Designing a minibinder for an archaeal AraC-type domain

The surface this binder covers is built mostly from loops, with exposed phenylalanine, valine and leucine side chains lying among histidines, lysines and arginines. It belongs to an AraC-type arabinose-binding/dimerisation domain-containing protein from Nitrososphaerota, and the sequence may represent a single domain of it.

Target: MKRYQKFIKKGVNESLSKVPFHRKAPIKRLSMLSKKLIPKSSTHIAVHFVNSKKKIPGYSVLHKHDHDEINLILSERGKITYEIQLEDEVYKVTSPSTVFIPKGVRHKARVISGKGIFVCIIDPSLPCIQ

Starting binder, 72 residues: MTPRERRIKAMMRQVERKMIALVDRGQELSAQMKANAGDEALVARLKAQFNEAVAQWNEYADIDEYLESLLQ

The predicted pose of the binder on its target:
Amino acid sequence: MKRYQKFIKKGVNESLSKVPFHRKAPIKRLSMLSKKLIPKSSTHIAVHFVNSKKKIPGYSVLHKHDHDEINLILSERGKITYEIQLEDEVYKVTSPSTVFIPKGVRHKARVISGKGIFVCIIDPSLPCIQ
Amino acid sequence: MTPRERRIKAMMRQVERKMIALVDRGQELSAQMKANAGDEALVARLKAQFNEAVAQWNEYADIDEYLESLLQ
């Protein structure tokens, strides 16, 4: 019997419409890490697979939380571009990019164009790195 | 941008401010439910308030979507 099998889990399809305070959007979303999958983890990771053939409407509003958040904006071929709002500032962010959002900063993300992957990581125990 | 479009966008901003406040309230209620996990009656009341906030958010989201549709 393998000791570490309980730490190896398949990602779970979890529609944006099942998340409180979110609208339905034509985005495939996987919950890749959460307390439901691995109770020992405080880290949350979700992945969006995005193919923006048409304008994708905004599915959330500005929000904040008590943990740092990292967004990875990635595309294997071509580019994907997001509109990232941090408080009252709006940025167009094109792959490959990282967005680090300090805890308490209001934020939202909306895809503008392209095809790619958006990774959301929330980790309350990020190492103290100077 | 026309005066009509400016007024519609102003209304959308007001609706979105209410939606943001509802998210904040949902997060506060969620934190209270976690802090009081052993009190089943309190958790049930807090969950009802959370669900009400989600329902109100959805009503505002419908209004916001309608307003956006007027902008083309």

Two binder helices make the contacts. From helix 1, M19 and I20 rest on target V61, with I20 also reaching L62, and V23 lies against target F21 and H63. Binder D24 forms a salt bridge with target R106, and Q27 hydrogen-bonds to the backbone of target K64. From helix 2, F50, A53, V54 and W57 gather around target F21.

The structures, and all verdicts on whether a mutation strengthens, weakens or maintains binding, come from computation rather than measurement. Each variant is built on and compared with the parent sequence, the best design up to that point. Mutations always refer to the binder.

1. D24T, in helix 1, is predicted to impair binding. The aspartate pairs with target R106, whereas threonine, uncharged and branched close to the backbone, finds no lasting partner. The lost salt bridge is the likely cost, and D24 stays.

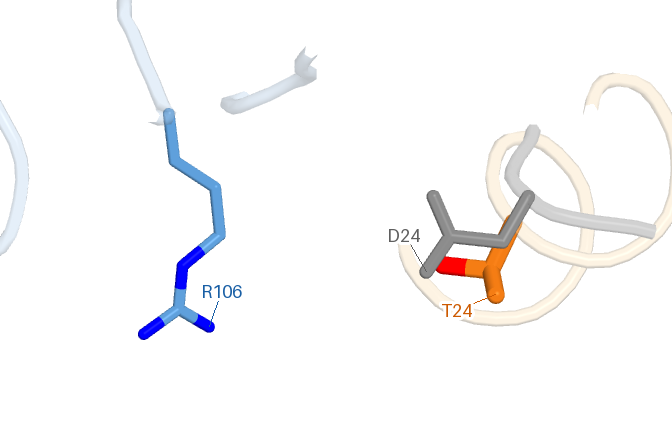
D24T beside target R106, with the old side chain in gray, the new one in orange and target residues in blue. In every panel, a dashed line is a polar contact in that particular model; the text goes by what most predictions agree on, which may be fewer bonds.

2. A61Q, in helix 2, is predicted to diminish binding. Alanine only grazes target R23, and glutamine settles against it more fully. The contacts do not explain why this fares worse, but extra contact is evidently no guarantee of a gain. Alanine is retained.

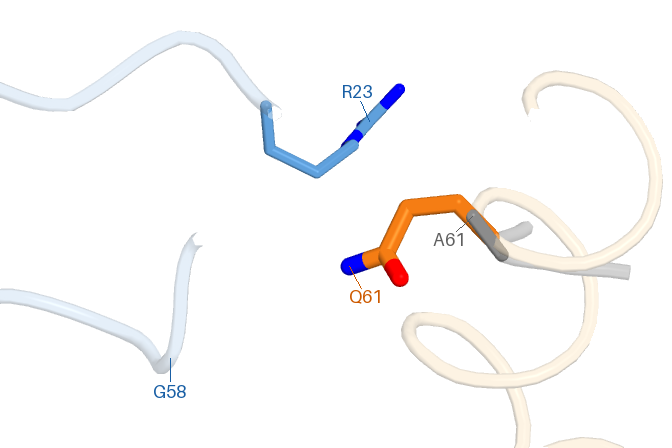
A61Q with target R23 and G58.

3. Together, L22F in helix 1 and E65Q in helix 2 are predicted to impair binding. Before and after, binder position 22 just brushes target F21 and position 65 just brushes target R23, while binder A53 loses its contact with F21. Removing a negative charge near an arginine could be unfavorable, but this variant cannot separate the mutations. Neither is kept.

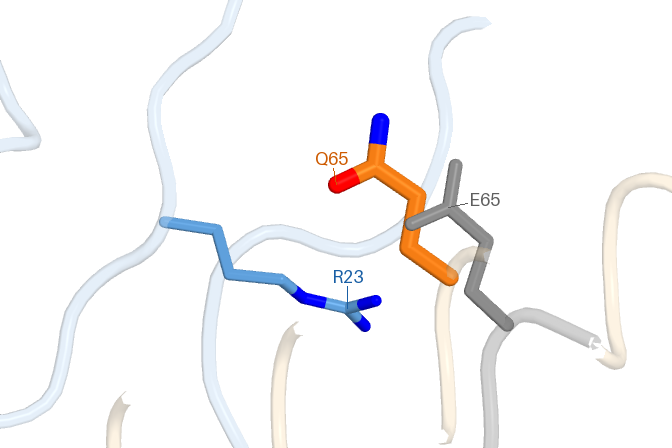
E65Q beside target R23.

4. With L22G, predicted binding is essentially unchanged. Leucine and glycine both make only glancing contact with target F21, so this side chain appears to contribute little to the interface. The parent sequence stands.

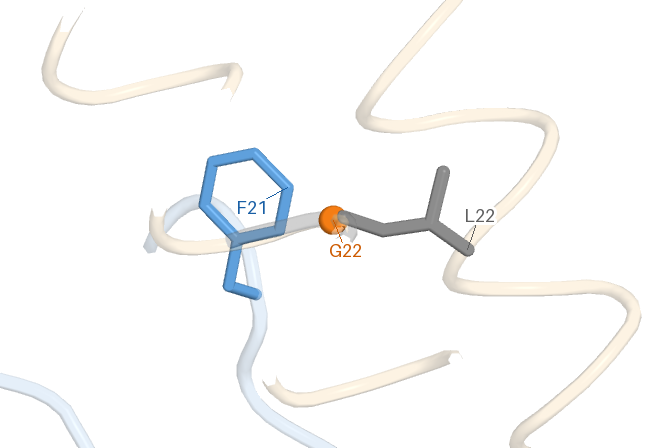
L22G near target F21.

5. The pairing of V23N in helix 1 with D64E in helix 2 is predicted to boost binding. Asparagine keeps valine's contacts with target F21 and H63. Binder D64 has no steady partner, but glutamate, one methylene longer, forms a salt bridge with target R23. Elsewhere, binder E16 gains a salt bridge to target K108, and Q27 gives up its hydrogen bond to the target K64 backbone. The new charge pairs are a plausible source of the gain, though neither mutation can be credited alone. Both enter the parent sequence.

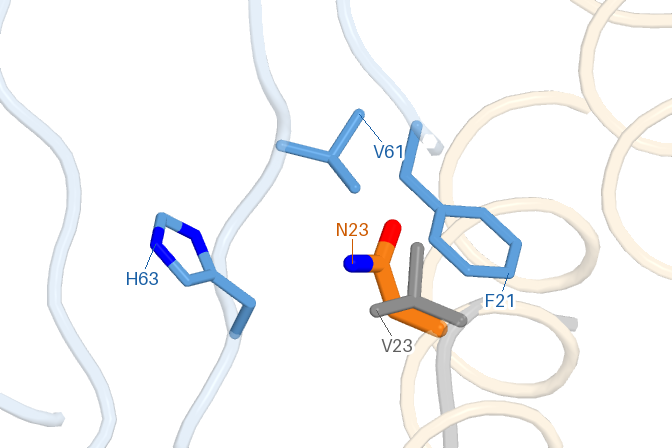
V23N among target F21, V61 and H63.

6. N23L is predicted to diminish binding. Leucine touches target F21 and H63 just as asparagine does, while binder Q27 trades its contact with target H65 for the hydrogen bond to the K64 backbone. The bulkier, nonpolar side chain may fit this spot less well, although the contacts leave the cause open. N23 remains.

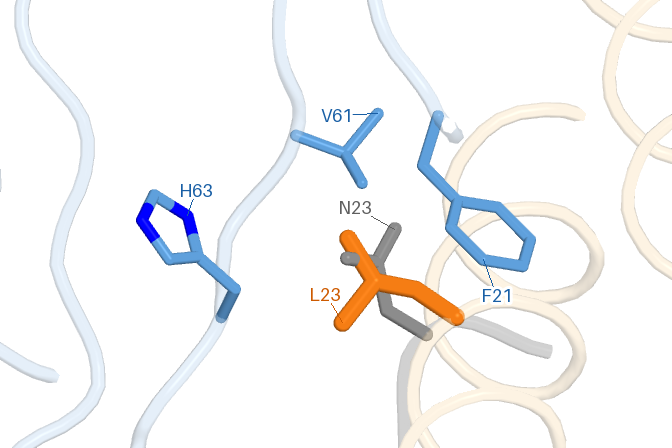
N23L with target F21, V61 and H63.

7. D24A is predicted to impair binding. The salt bridge to target R106 disappears, and binder N23 and Q27 come away from target H63 and H65, respectively. Since both threonine and alanine fall short here, the carboxylate is probably what matters, and it is kept.

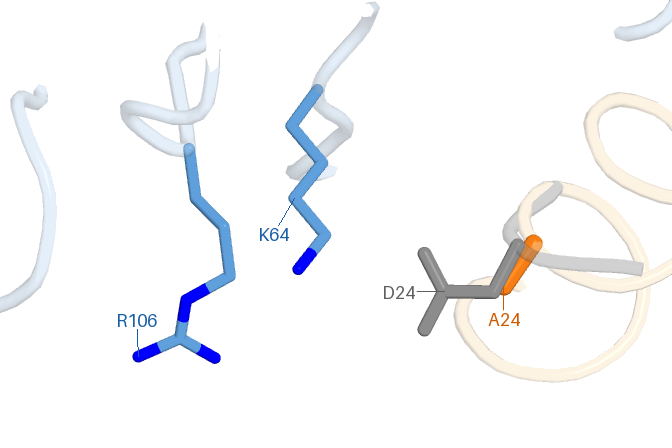
D24A near target K64 and R106.

8. N23D is predicted to diminish binding sharply. Aspartate has nearly the shape of asparagine and touches the same target residues, F21 and H63, which points to charge as the problem. A carboxylate pressed against these rings would likely shed water without gaining a salt bridge in return. The neutral amide stays.

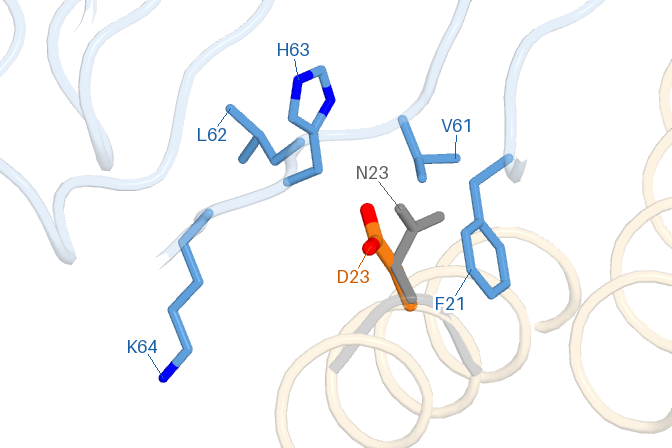
N23D amid target F21, V61, L62, H63 and K64.

9. I20F, in helix 1, is predicted to impair binding severely. Isoleucine covers target V61 and L62, whereas phenylalanine leaves V61 and lies against L62 and R106. Binder N23 also loses target H63. A restored hydrogen bond from binder Q27 to the target K64 backbone and a new salt bridge from binder E68 to target R23 do not compensate. The ring seems a poor match for this aliphatic patch, and I20 is retained.

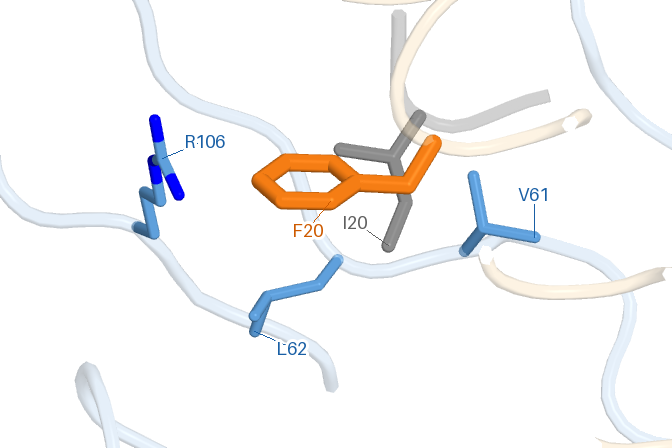
I20F with target V61, L62 and R106.

10. L22F on its own is predicted to leave binding about the same. Like leucine, the ring hardly reaches target F21, and a new hydrogen bond from binder K34 to target H67 brings no clear benefit. This hints that E65Q was the liability in variant 3, although the parent sequence has since changed. The mutation is not adopted.

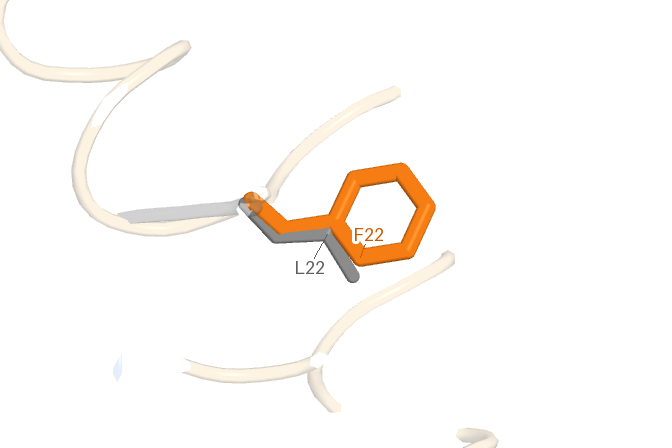
L22F, with no target residue close enough to be drawn.

11. In helix 2, F50L is predicted to diminish binding. Phenylalanine spans target P20 and F21; leucine keeps F21 and touches C128 but lets go of P20. A broad aromatic face probably covers the proline and the neighboring ring better, so F50 stays.

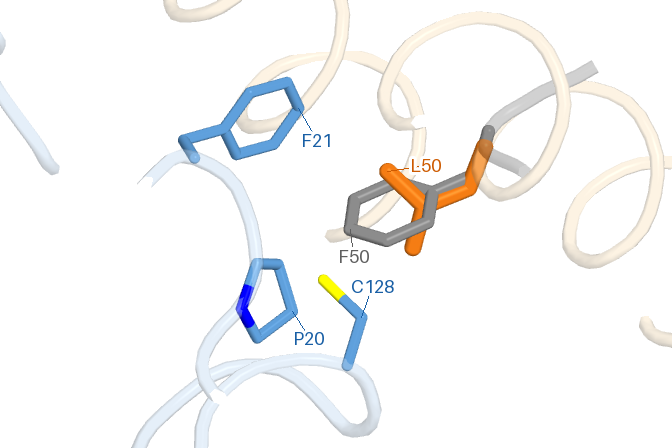
F50L beside target P20, F21 and C128.

12. Q27Y, in helix 1, is predicted to improve binding. Glutamine rests against target H65, while tyrosine extends across F21, H63, K64, H65, L126 and C128, bridging separate target loops. Its large ring and polar tip plausibly suit this mixture of histidines and nonpolar groups, outweighing the loss of binder A53's contact with target F21. Y27 joins the parent sequence.

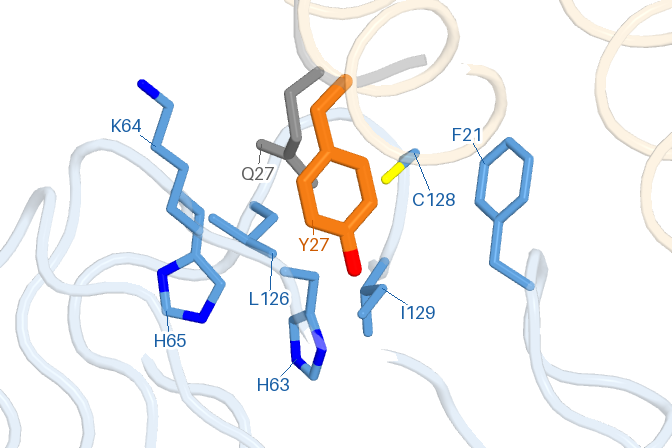
Q27Y surrounded by target F21, H63, K64, H65, L126, C128 and I129.

13. K34R, in helix 1, is predicted to have little effect on binding. Lysine lies against target P127, and arginine skims S125, L126 and P127. The charge is conserved, and the looser, wider contact apparently offers no advantage. Lysine is kept.

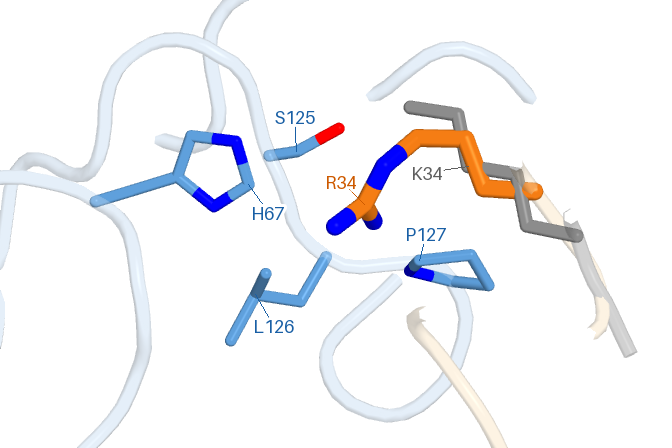
K34R near target H67, S125, L126 and P127.

14. F50Q is predicted to impair binding. In this parent sequence the phenylalanine contacts target P20, F21 and C128, but glutamine only grazes C128 and I129. Other binder residues step in, with M33 touching target C128, K47 hydrogen-bonding to its backbone and V54 meeting target P20, yet they do not make up the difference. As with leucine, losing the ring's coverage is the likely cause. F50 remains.

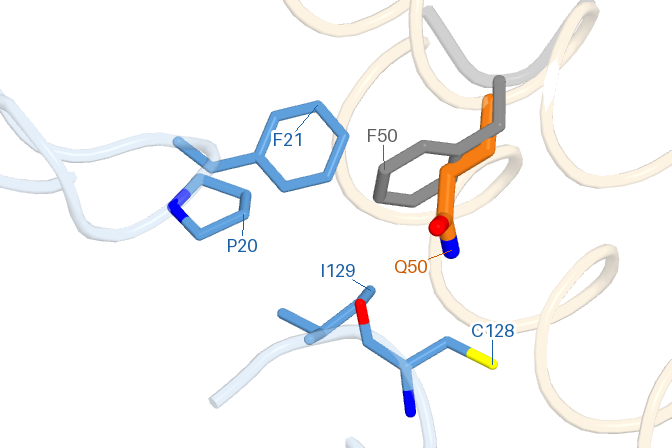
F50Q with target P20, F21, C128 and I129.

15. Combining N23E with Y27M is predicted to diminish binding greatly. Binder position 23 keeps target F21 but exchanges V61 for H63. Methionine touches target K64, H65 and D66, giving up tyrosine's reach to F21, H63, L126 and C128. The whole binder shifts: I20 loses target V61 and gains R106, D24 switches from target R106 to K64, E16 loses target K108, and D62 pairs with target R23. An acid at position 23 recalls variant 8, and the missing ring may add to the penalty, but their shares cannot be separated. Both mutations are dropped.

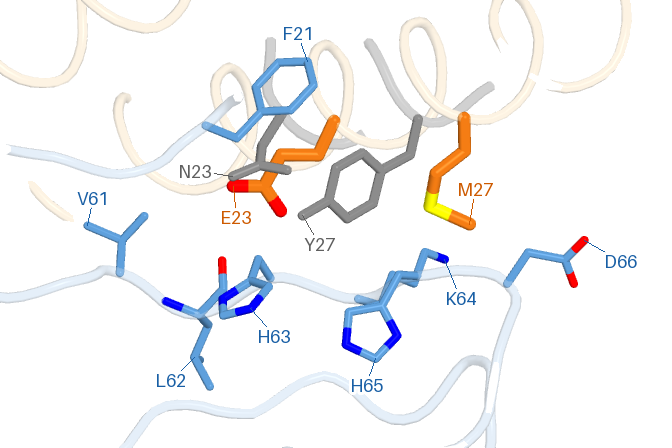
N23E and Y27M with target F21, V61, L62, H63, K64, H65 and D66.

16. E65D is predicted to boost binding. Glutamate makes only marginal contact with target R23, whereas aspartate forms a salt bridge with it, and binder E16 also comes to rest on target V61. The shorter side chain presumably places its carboxylate better. Lengthening an acid at binder position 64 and shortening one here both yield a bridge, so geometry seems to count alongside charge. D65 is carried forward.

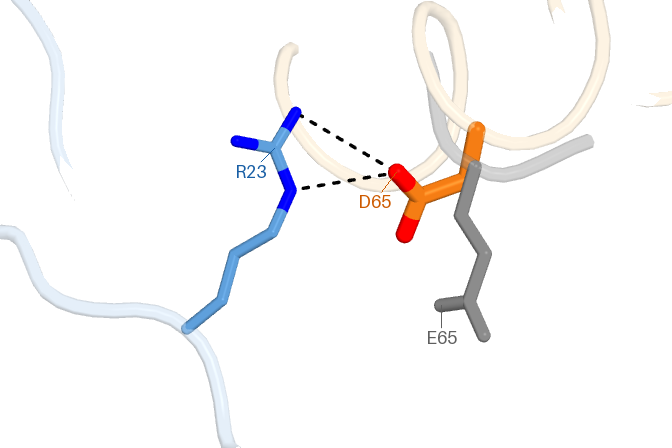
E65D beside target R23.

The best design overall is variant 16, which carries V23N, Q27Y, D64E and E65D. It is predicted to bind far better than the starting design, with a confidently modelled interface.

Final binder: MTPRERRIKAMMRQVERKMIALNDRGYELSAQMKANAGDEALVARLKAQFNEAVAQWNEYADIEDYLESLLQ

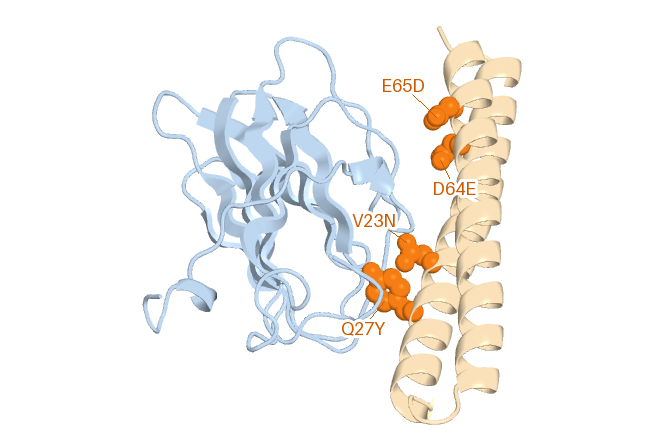
The final complex, with the target in pale blue, the binder in pale orange and side chains that differ from the start as orange spheres.

For this target, the predictions favor a largely nonpolar core flanked by well-placed acids. Binder F50, V54 and W57 enclose target F21, and position 50 does better with an aromatic ring than with leucine or glutamine. Binder M19 and I20 cover target V61, with isoleucine strongly preferred to phenylalanine at 20. Tyrosine is favored at binder position 27, where in the final model it links target H63, K64 and H65 to L126 and I129. Position 23 appears to need a compact, neutral side chain such as asparagine; leucine and especially a negative charge are best avoided.

Around that core, the predictions favor carboxylates that reach the target's basic residues: binder D24 for R106, E16 for K108, and E64 and D65 for R23. The charge at binder position 24 is worth preserving, and alanine is preferable to glutamine at 61. Binder position 22 tolerates both glycine and phenylalanine, and 34 accepts either lysine or arginine, with no predicted gain in binding from those changes.